# Minibinder variants against a TfoX N-terminal domain

The target is a TfoX N-terminal domain-containing protein from Bacteroidota, and the sequence used may represent just one domain of it. The site combines strands and loops, with methionines and aromatic side chains bordered by lysines.

Target sequence: MTKAEEFFIQLTSEIPEVERGKMFGSLCMKTPNGKSAAMFWKDNIVVKLSKELSEEALSLEGTKLFEPMEGKPMKEWVQIPFKHKDKWKKFAIISVASVQILKKKVQGKKKK

Starting binder, 68 residues: SEAERREAREILREFERLLRTMSPLEAAARVRIRFGETEASQNFLIYAPLLFDVPEEEHRREVRRLQQ

The predicted pose of the binder on its target:
Amino acid sequence: MTKAEEFFIQLTSEIPEVERGKMFGSLCMKTPNGKSAAMFWKDNIVVKLSKELSEEALSLEGTKLFEPMEGKPMKEWVQIPFKHKDKWKKFAIISVASVQILKKKVQGKKKK
Amino acid sequence: SEAERREAREILREFERLLRTMSPLEAAARVRIRFGETEASQNFLIYAPLLFDVPEEEHRREVRRLQQ
Repeated sequence: MTKAEEFFIQLTSEIPEVERGKMFGSLCMKTPNGKSAAMFWKDNIVVKLSKELSEEALSLEGTKLFEPMEGKPMKEWVQIPFKHKDKWKKFAIISVASVQILKKKVQGKKKK
Repeated sequence: SEAERREAREILREFERLLRTMSPLEAAARVRIRFGETEASQNFLIYAPLLFDVPEEEHRREVRRLQQ
């Protein structure tokens, strides 16, 4: 177990409303709705951020859009290296809020 | 490796083909069934649920449904 992995696990215990889990073999922070708010990826944390926060995170050296499939970078998922571990908690908490947004809402409800 | 990169491209091509005729959830599940458990297919299994904002359990349920 690497230092980065140990830190990610400890961080998971410090963030409300998440539990440690796995997403197809990758260590992650799961929210009650079954989504992954953060994943551990090759000594990085991967988190979901708004466009503005993604731009802020991308200014950190080595941070990039998450691209598990080559050539298909993801617009709202950002991969942040362990060297920026002091920022991981802030972004993880933001991501938890982001992934817990209810699915589609009903606009007006007249349609059922 | 080059073989893994080639497989990843095949996975994406098949996924895009299936998306023309079915839901993203069903398309991703069929890719999972066809391509098995390689590094490229594992990366795809992480990619697809995040892309479509669905819980992992919904994907696992769809795979089970198609295999019944």

None of these binders has been made or assayed, and all structures and outcomes are computed predictions.

In the starting model, binder helix 3 lies across target M23, F24, M39, W41, F66, P68, M69, M74 and W77. Helix 1 reaches target M69, E70 and K72, the loop after helix 3 meets target G34 and K35, and helix 4 lies beside target F24 and K30. Each variant is built on, and compared with, the current lead, which is initially the starting binder.

## Helix 3 and its surroundings

Variant 1 combines F to Y at position 44, I to V at position 46 and E to D at position 56, and is a much poorer predicted binder. In the lead, binder F44 rests on target M69, and I46 on target M39, W41 and F66. Binder E56 pairs with target K30 and hydrogen-bonds to the target's F24 backbone. The variant cannot be placed reliably on the target, so the added hydroxyl and the shortened side chains cannot be judged separately.

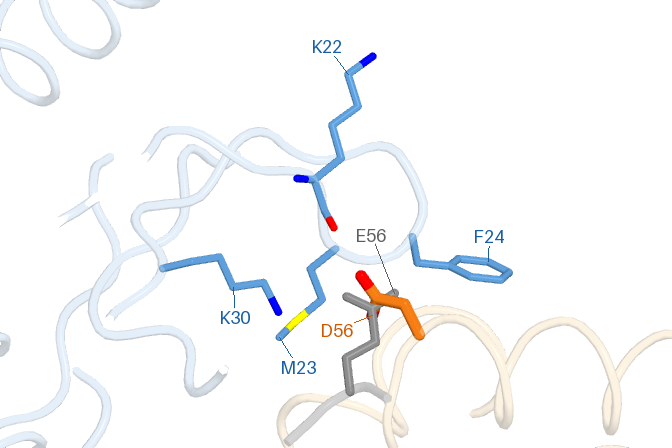
E to D at position 56 near target K22, M23, F24 and K30, with the old side chain in gray, the new one in orange and target residues in blue. In every panel, a dashed line is a polar contact in that particular model; a bond that most other predictions lack is treated as absent in the text.

Variant 2, A to Y at position 48, is a better predicted binder and becomes the current lead. Neither side chain makes a persistent contact with the target. Binder N43 loses its hydrogen bond to the target's P68 backbone, and P55 stops packing against target G34 and K35. These changes do not explain the gain, which may arise within the binder itself.

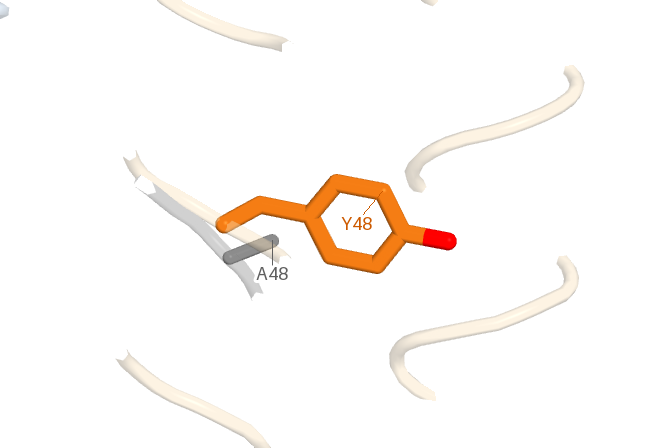
A to Y at position 48, with no target residue near enough to be drawn.

With P to V at position 49 and L to I at position 50, variant 3 is a poorer predicted binder. Binder V49 touches target M23 and F24, as the proline does. I50 retains target F66, M74 and W77 but loses the leucine's contacts with M23 and M39. Isoleucine branches closer to the backbone and may fill this hydrophobic patch less well, although the valine could also contribute.

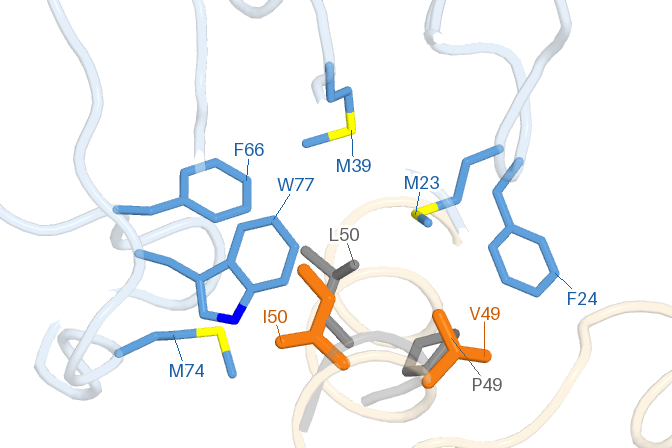
L to I at position 50 and P to V at position 49, with target M23, F24, M39, F66, M74 and W77.

Variant 4 carries A to Y at position 40, L to M at position 50 and D to V at position 53. It is a much poorer predicted binder. The mutations add a large ring where alanine only grazes target M69, put a more flexible chain in the hydrophobic patch, and remove the acid that pairs with target K35. No dependable bound arrangement emerges, leaving the cause unresolved.

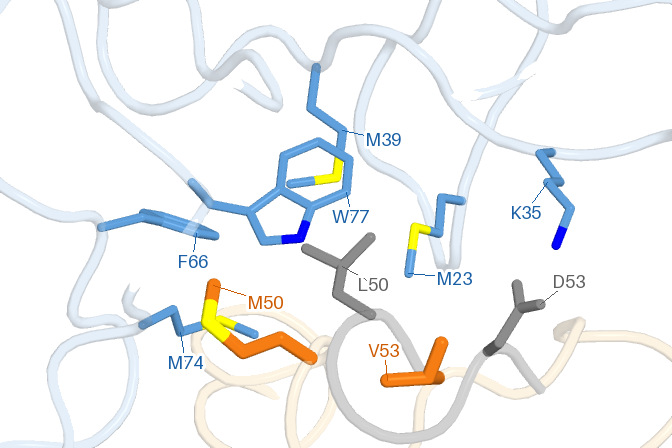
L to M at position 50 and D to V at position 53, overlaid on the earlier design's pose, with target M23, K35, M39, F66, M74 and W77.

Variant 5 introduces L to K at position 19, T to V at position 21 and P to L at position 49. A better predicted binder results, and all three mutations are carried forward. Positions 19 and 21, in helix 1, have no lasting target contact before or after. Binder L49 keeps the proline's partners, target M23 and F24, and I46 now also reaches F24. The salt bridge from binder E16 to target K72 and the backbone hydrogen bond made by binder E56 both disappear. Leucine may give a more regular helix and fuller packing than proline, but its effect is not isolated.

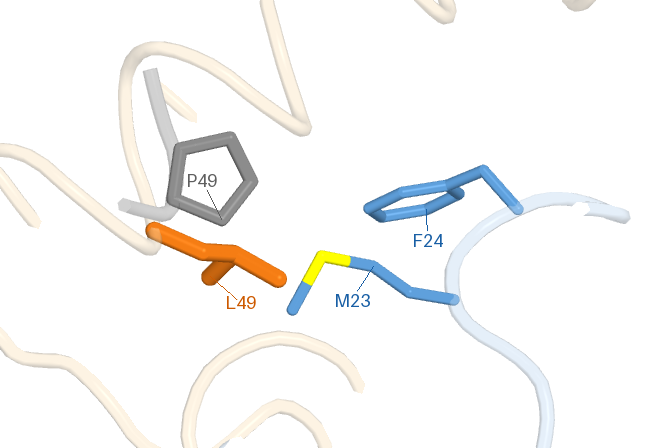
P to L at position 49, beside target M23 and F24.

## The helix 3 face between target F24 and M69

L to K at position 45 makes variant 6 a much poorer predicted binder. The lysine still lies against target F24, but binder L49 loses target M23 and binder H59 loses F24. A charged, flexible chain is probably a poor substitute for leucine against this aromatic ring, even though the contact persists.

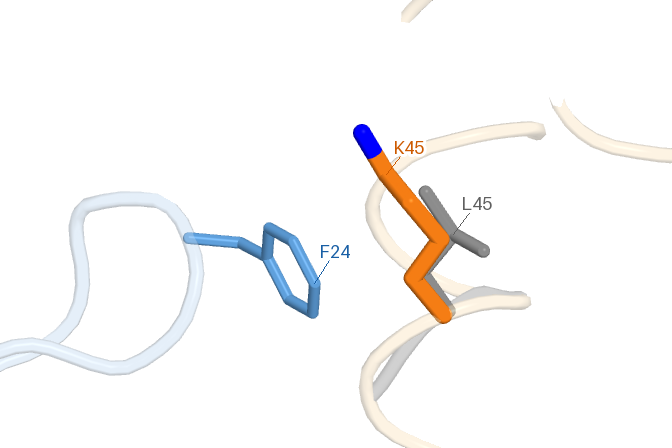
L to K at position 45, beside target F24.

Variant 7, Y to R at position 47, is about as good a predicted binder as the current lead, which is retained. The tyrosine spans target P68, M69, K72 and M74, and arginine keeps all of these except P68. Binder N43 regains its hydrogen bond to the P68 backbone, while L50 loses target M74. Arginine's long chain and flat end may cover much the same surface as the ring.

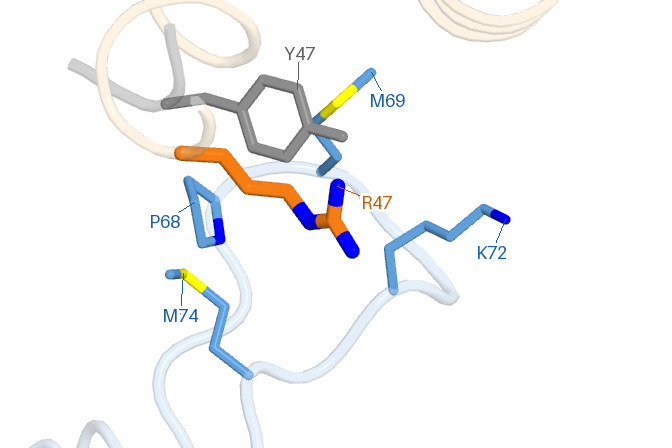
Y to R at position 47, with target P68, M69, K72 and M74.

Variant 8, Y to L at position 47, is a poorer predicted binder. Leucine touches target P68 and M69 but no longer reaches K72 or M74. Together with the arginine result, this suggests that reach matters more here than hydrophobicity alone.

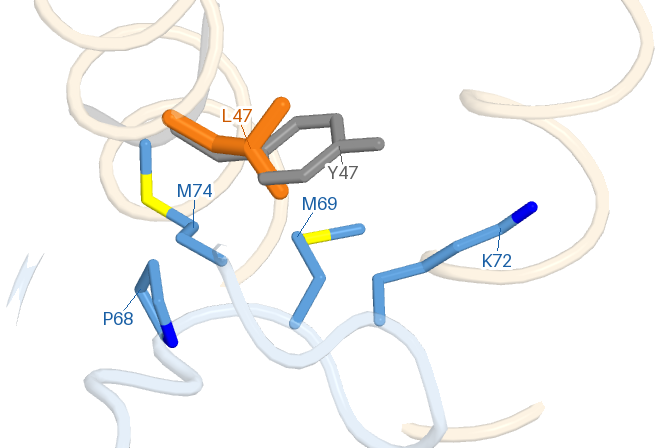
Y to L at position 47, with target P68, M69, K72 and M74.

F to Y at position 44, now on its own, leaves variant 9 a much poorer predicted binder. Both rings rest on target M69, and binder D53 switches its salt bridge from target K35 to target K48. The contacts offer little explanation, though the hydroxyl may be crowded or lack a polar partner. This mutation could also account for much of the loss in variant 1.

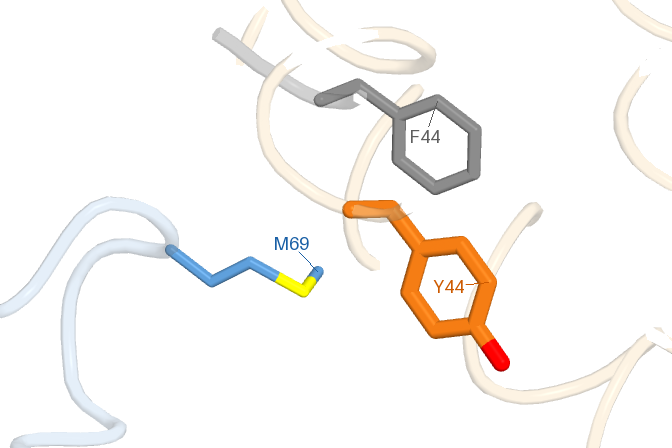
F to Y at position 44, beside target M69.

Variant 10, I to E at position 46, is a much poorer predicted binder. In the lead, the isoleucine sits among target M23, F24, M39, W41 and F66. With glutamate, the model finds no reliable placement for the binder. Burying a carboxylate among methionines and aromatic rings would strip away its water without offering a countercharge, a likely reason for the loss.

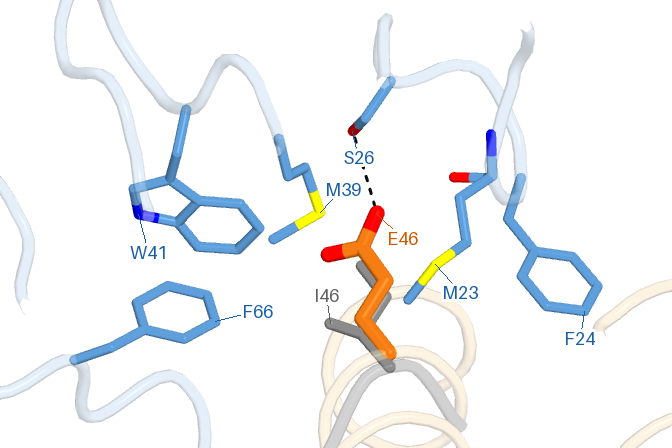
I to E at position 46, with target M23, F24, S26, M39, W41 and F66.

## Both ends of helix 3 and the adjoining loop

Variant 11 has L to I at position 45, L to Q at position 50 and P to A at position 55, and is a much poorer predicted binder. Binder I45 still meets target F24, and position 55 only brushes the target's N33 to K35 loop with either residue. Q50 keeps target M74 and W77 but loses M23 and F66. New hydrogen bonds from binder Q42 and D53 do not make up the deficit. A polar amide in the hydrophobic patch is a plausible cause, though the isoleucine may share responsibility.

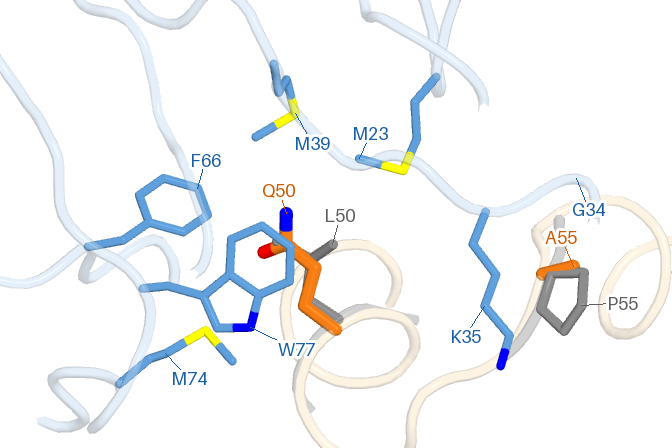
L to Q at position 50 and P to A at position 55, with target M23, G34, K35, M39, F66, M74 and W77.

Pairing N to G at position 43 with D to G at position 53 gives a poorer predicted binder, variant 12. Binder N43 packs against target P68, whereas G43 makes only marginal contact with P68 and M69. G53 trades the aspartate's packing and salt bridge with target K35 for a backbone hydrogen bond to that residue. Glycine tends to destabilize helices, so it may cost more at position 43 than in the loop.

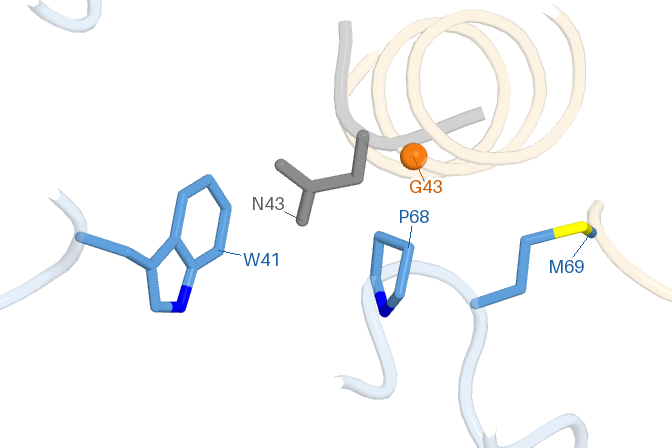
N to G at position 43, with target W41, P68 and M69.

Variant 13 combines Q to L at position 42, L to F at position 45 and H to I at position 59. It is a much poorer predicted binder. Each position touches target F24 before and after mutation, but binder I46 loses target M23 and binder L12 loses target K72. The new side chains may crowd the ring and shift the binder. Surrounding F24 with more hydrophobic residues is evidently not enough in this model.

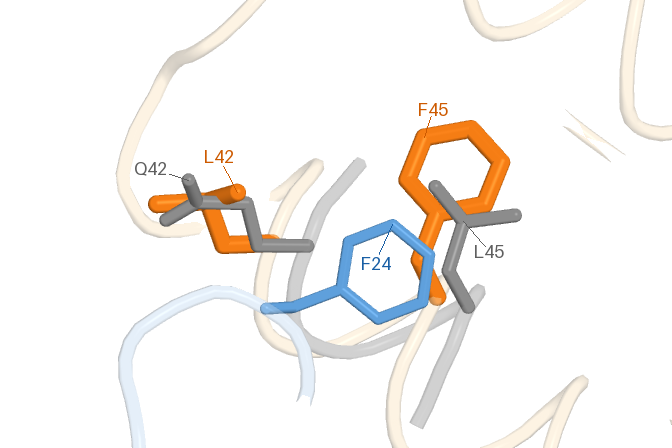
L to F at position 45 and Q to L at position 42, beside target F24.

Variant 14, with Q to K at position 42 and D to G at position 53, is a better predicted binder and takes over as the current lead. Binder K42 lies against target F24, as the glutamine does, and G53 again replaces the salt bridge to target K35 with a backbone hydrogen bond. The backbone of binder L50 gains a hydrogen bond to target W77, and P55 packs against K35. Meanwhile, binder I46 loses target W41, L50 loses M74, and H59 loses F24. Glycine may let the loop settle closer to the target, although neither mutation is tested alone. Its presence here also points to G43 as the likelier liability in variant 12.

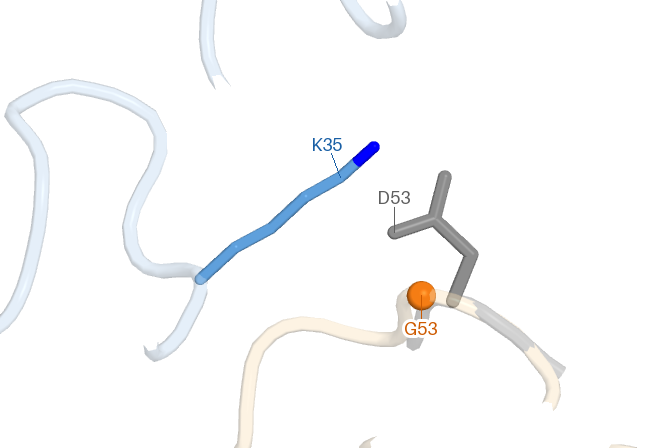
D to G at position 53, beside target K35.

K to M at position 42 and N to W at position 43 make variant 15 a poorer predicted binder. Methionine keeps the contact with target F24. Despite its size, tryptophan only skims target W41, P68 and M69, where asparagine packs against P68. Binder I46 exchanges target F24 for W41, and L12 loses target M69. The large ring may not fit this edge of the site, but the methionine's share is unknown.

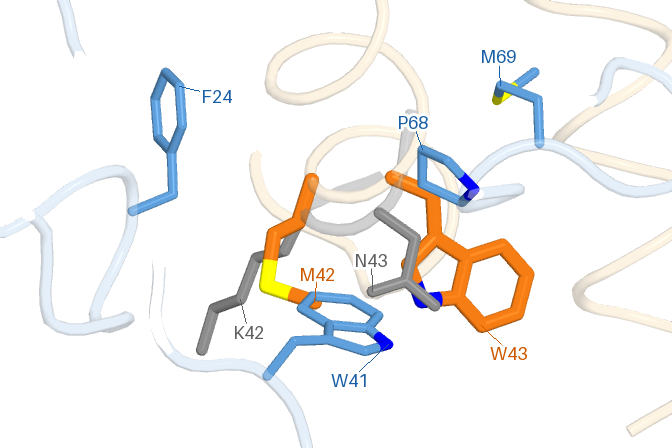
N to W at position 43 and K to M at position 42, with target F24, W41, P68 and M69.

## The central patch and its rim

Variant 16 carries Y to E at position 47, L to S at position 50 and G to L at position 53, and is a much poorer predicted binder. Binder E47 loses target K72 despite its complementary charge. S50 touches only target W77, giving up M23, F66 and the backbone hydrogen bond. L53 packs against target K35, K48 and L102 but lacks the glycine's hydrogen bond. The added contacts at the rim apparently cannot offset the packing lost at the center.

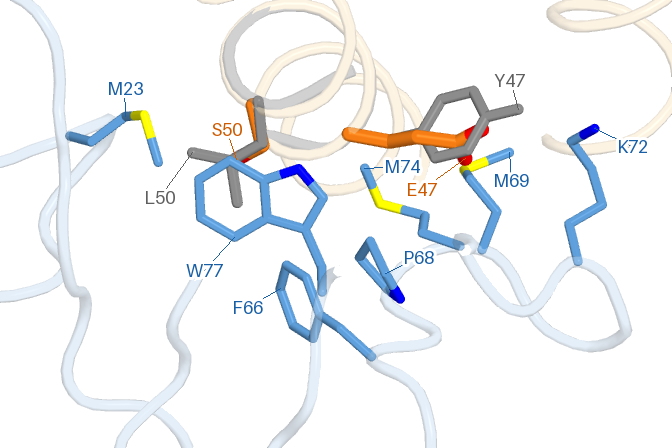
Y to E at position 47 and L to S at position 50, with target M23, F66, P68, M69, K72, M74 and W77.

Variant 17 combines L to I at position 12, I to T at position 46 and E to D at position 56. It is a poorer predicted binder. Binder I12 preserves the contacts with target M69 and K72. The smaller, more polar T46 keeps target M23, M39 and F66 but loses F24, and the shorter D56 no longer forms a salt bridge with target K30. Either loss could contribute.

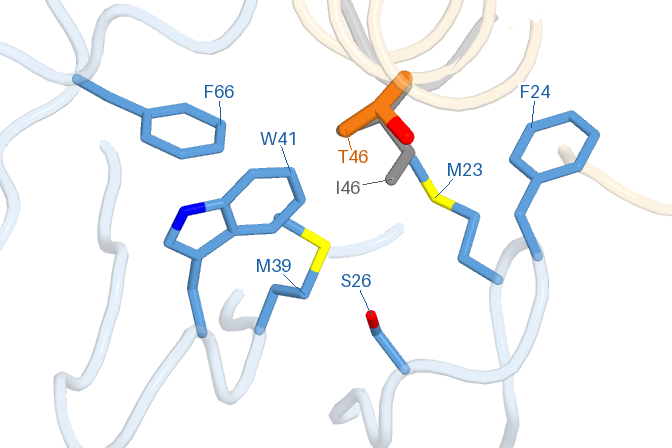
I to T at position 46, with target M23, F24, S26, M39, W41 and F66.

With L to A at position 51 and P to A at position 55, variant 18 is neither a better nor a poorer predicted binder, and the current lead stays. Binder A51 keeps only a faint contact with target M74, and A55 retains target G34 but loses K35. The contacts given up appear to be peripheral.

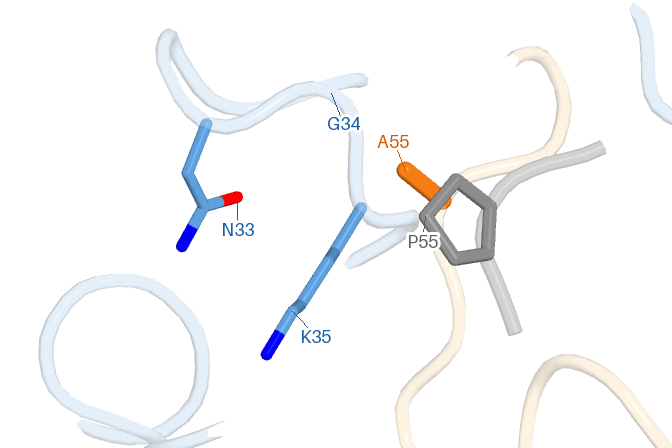
P to A at position 55, with target N33, G34 and K35.

## The complete interface

The best design is variant 14, a much better predicted binder than the starting design, with a confidently modelled interface. Its mutations place K at position 19, V at 21, K at 42, Y at 48, L at 49 and G at 53.

Final sequence: SEAERREAREILREFERLKRVMSPLEAAARVRIRFGETEASKNFLIYYLLLFGVPEEEHRREVRRLQQ

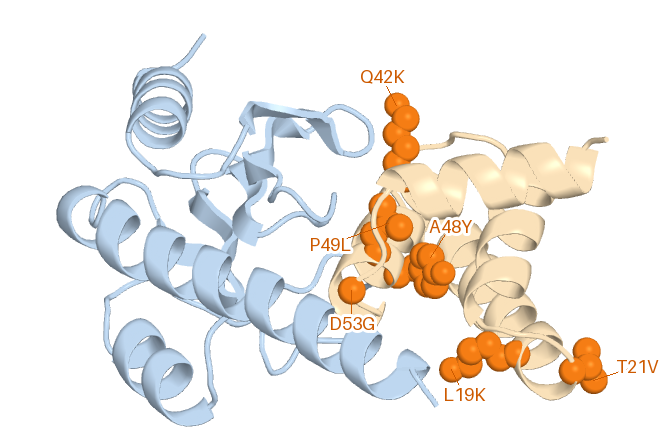
The whole final complex, with the target in pale blue, the binder in pale orange and side chains that differ from the start as orange spheres.

The predictions favor a hydrophobic helix 3 face with closely fitting side chains. At its center, they favor binder I46 against target M23, F24, M39 and F66, and binder L50 against target M23, F66 and W77. Every variant that replaces either is a poorer predicted binder, although only glutamate at position 46 is tested alone. On the flanks, they favor binder F44 on target M69, L45 on target F24, and a long side chain at position 47, tyrosine or arginine, reaching target K72 and M74.

Tyrosine at binder position 48 helps without steady target contact, while L49, K42 and G53 are supported only in combination with other mutations. Binder N43 at target P68 and E56 at target K30 are reasonable to keep, on similarly indirect evidence, and positions 51 and 55 tolerate alanine. The predictions argue against charge at positions 45 and 46, a hydroxyl on the ring at 44, a shorter side chain at 47 and, less directly, polar residues at 50. They favor preserving the central packing over collecting extra contacts at the rim.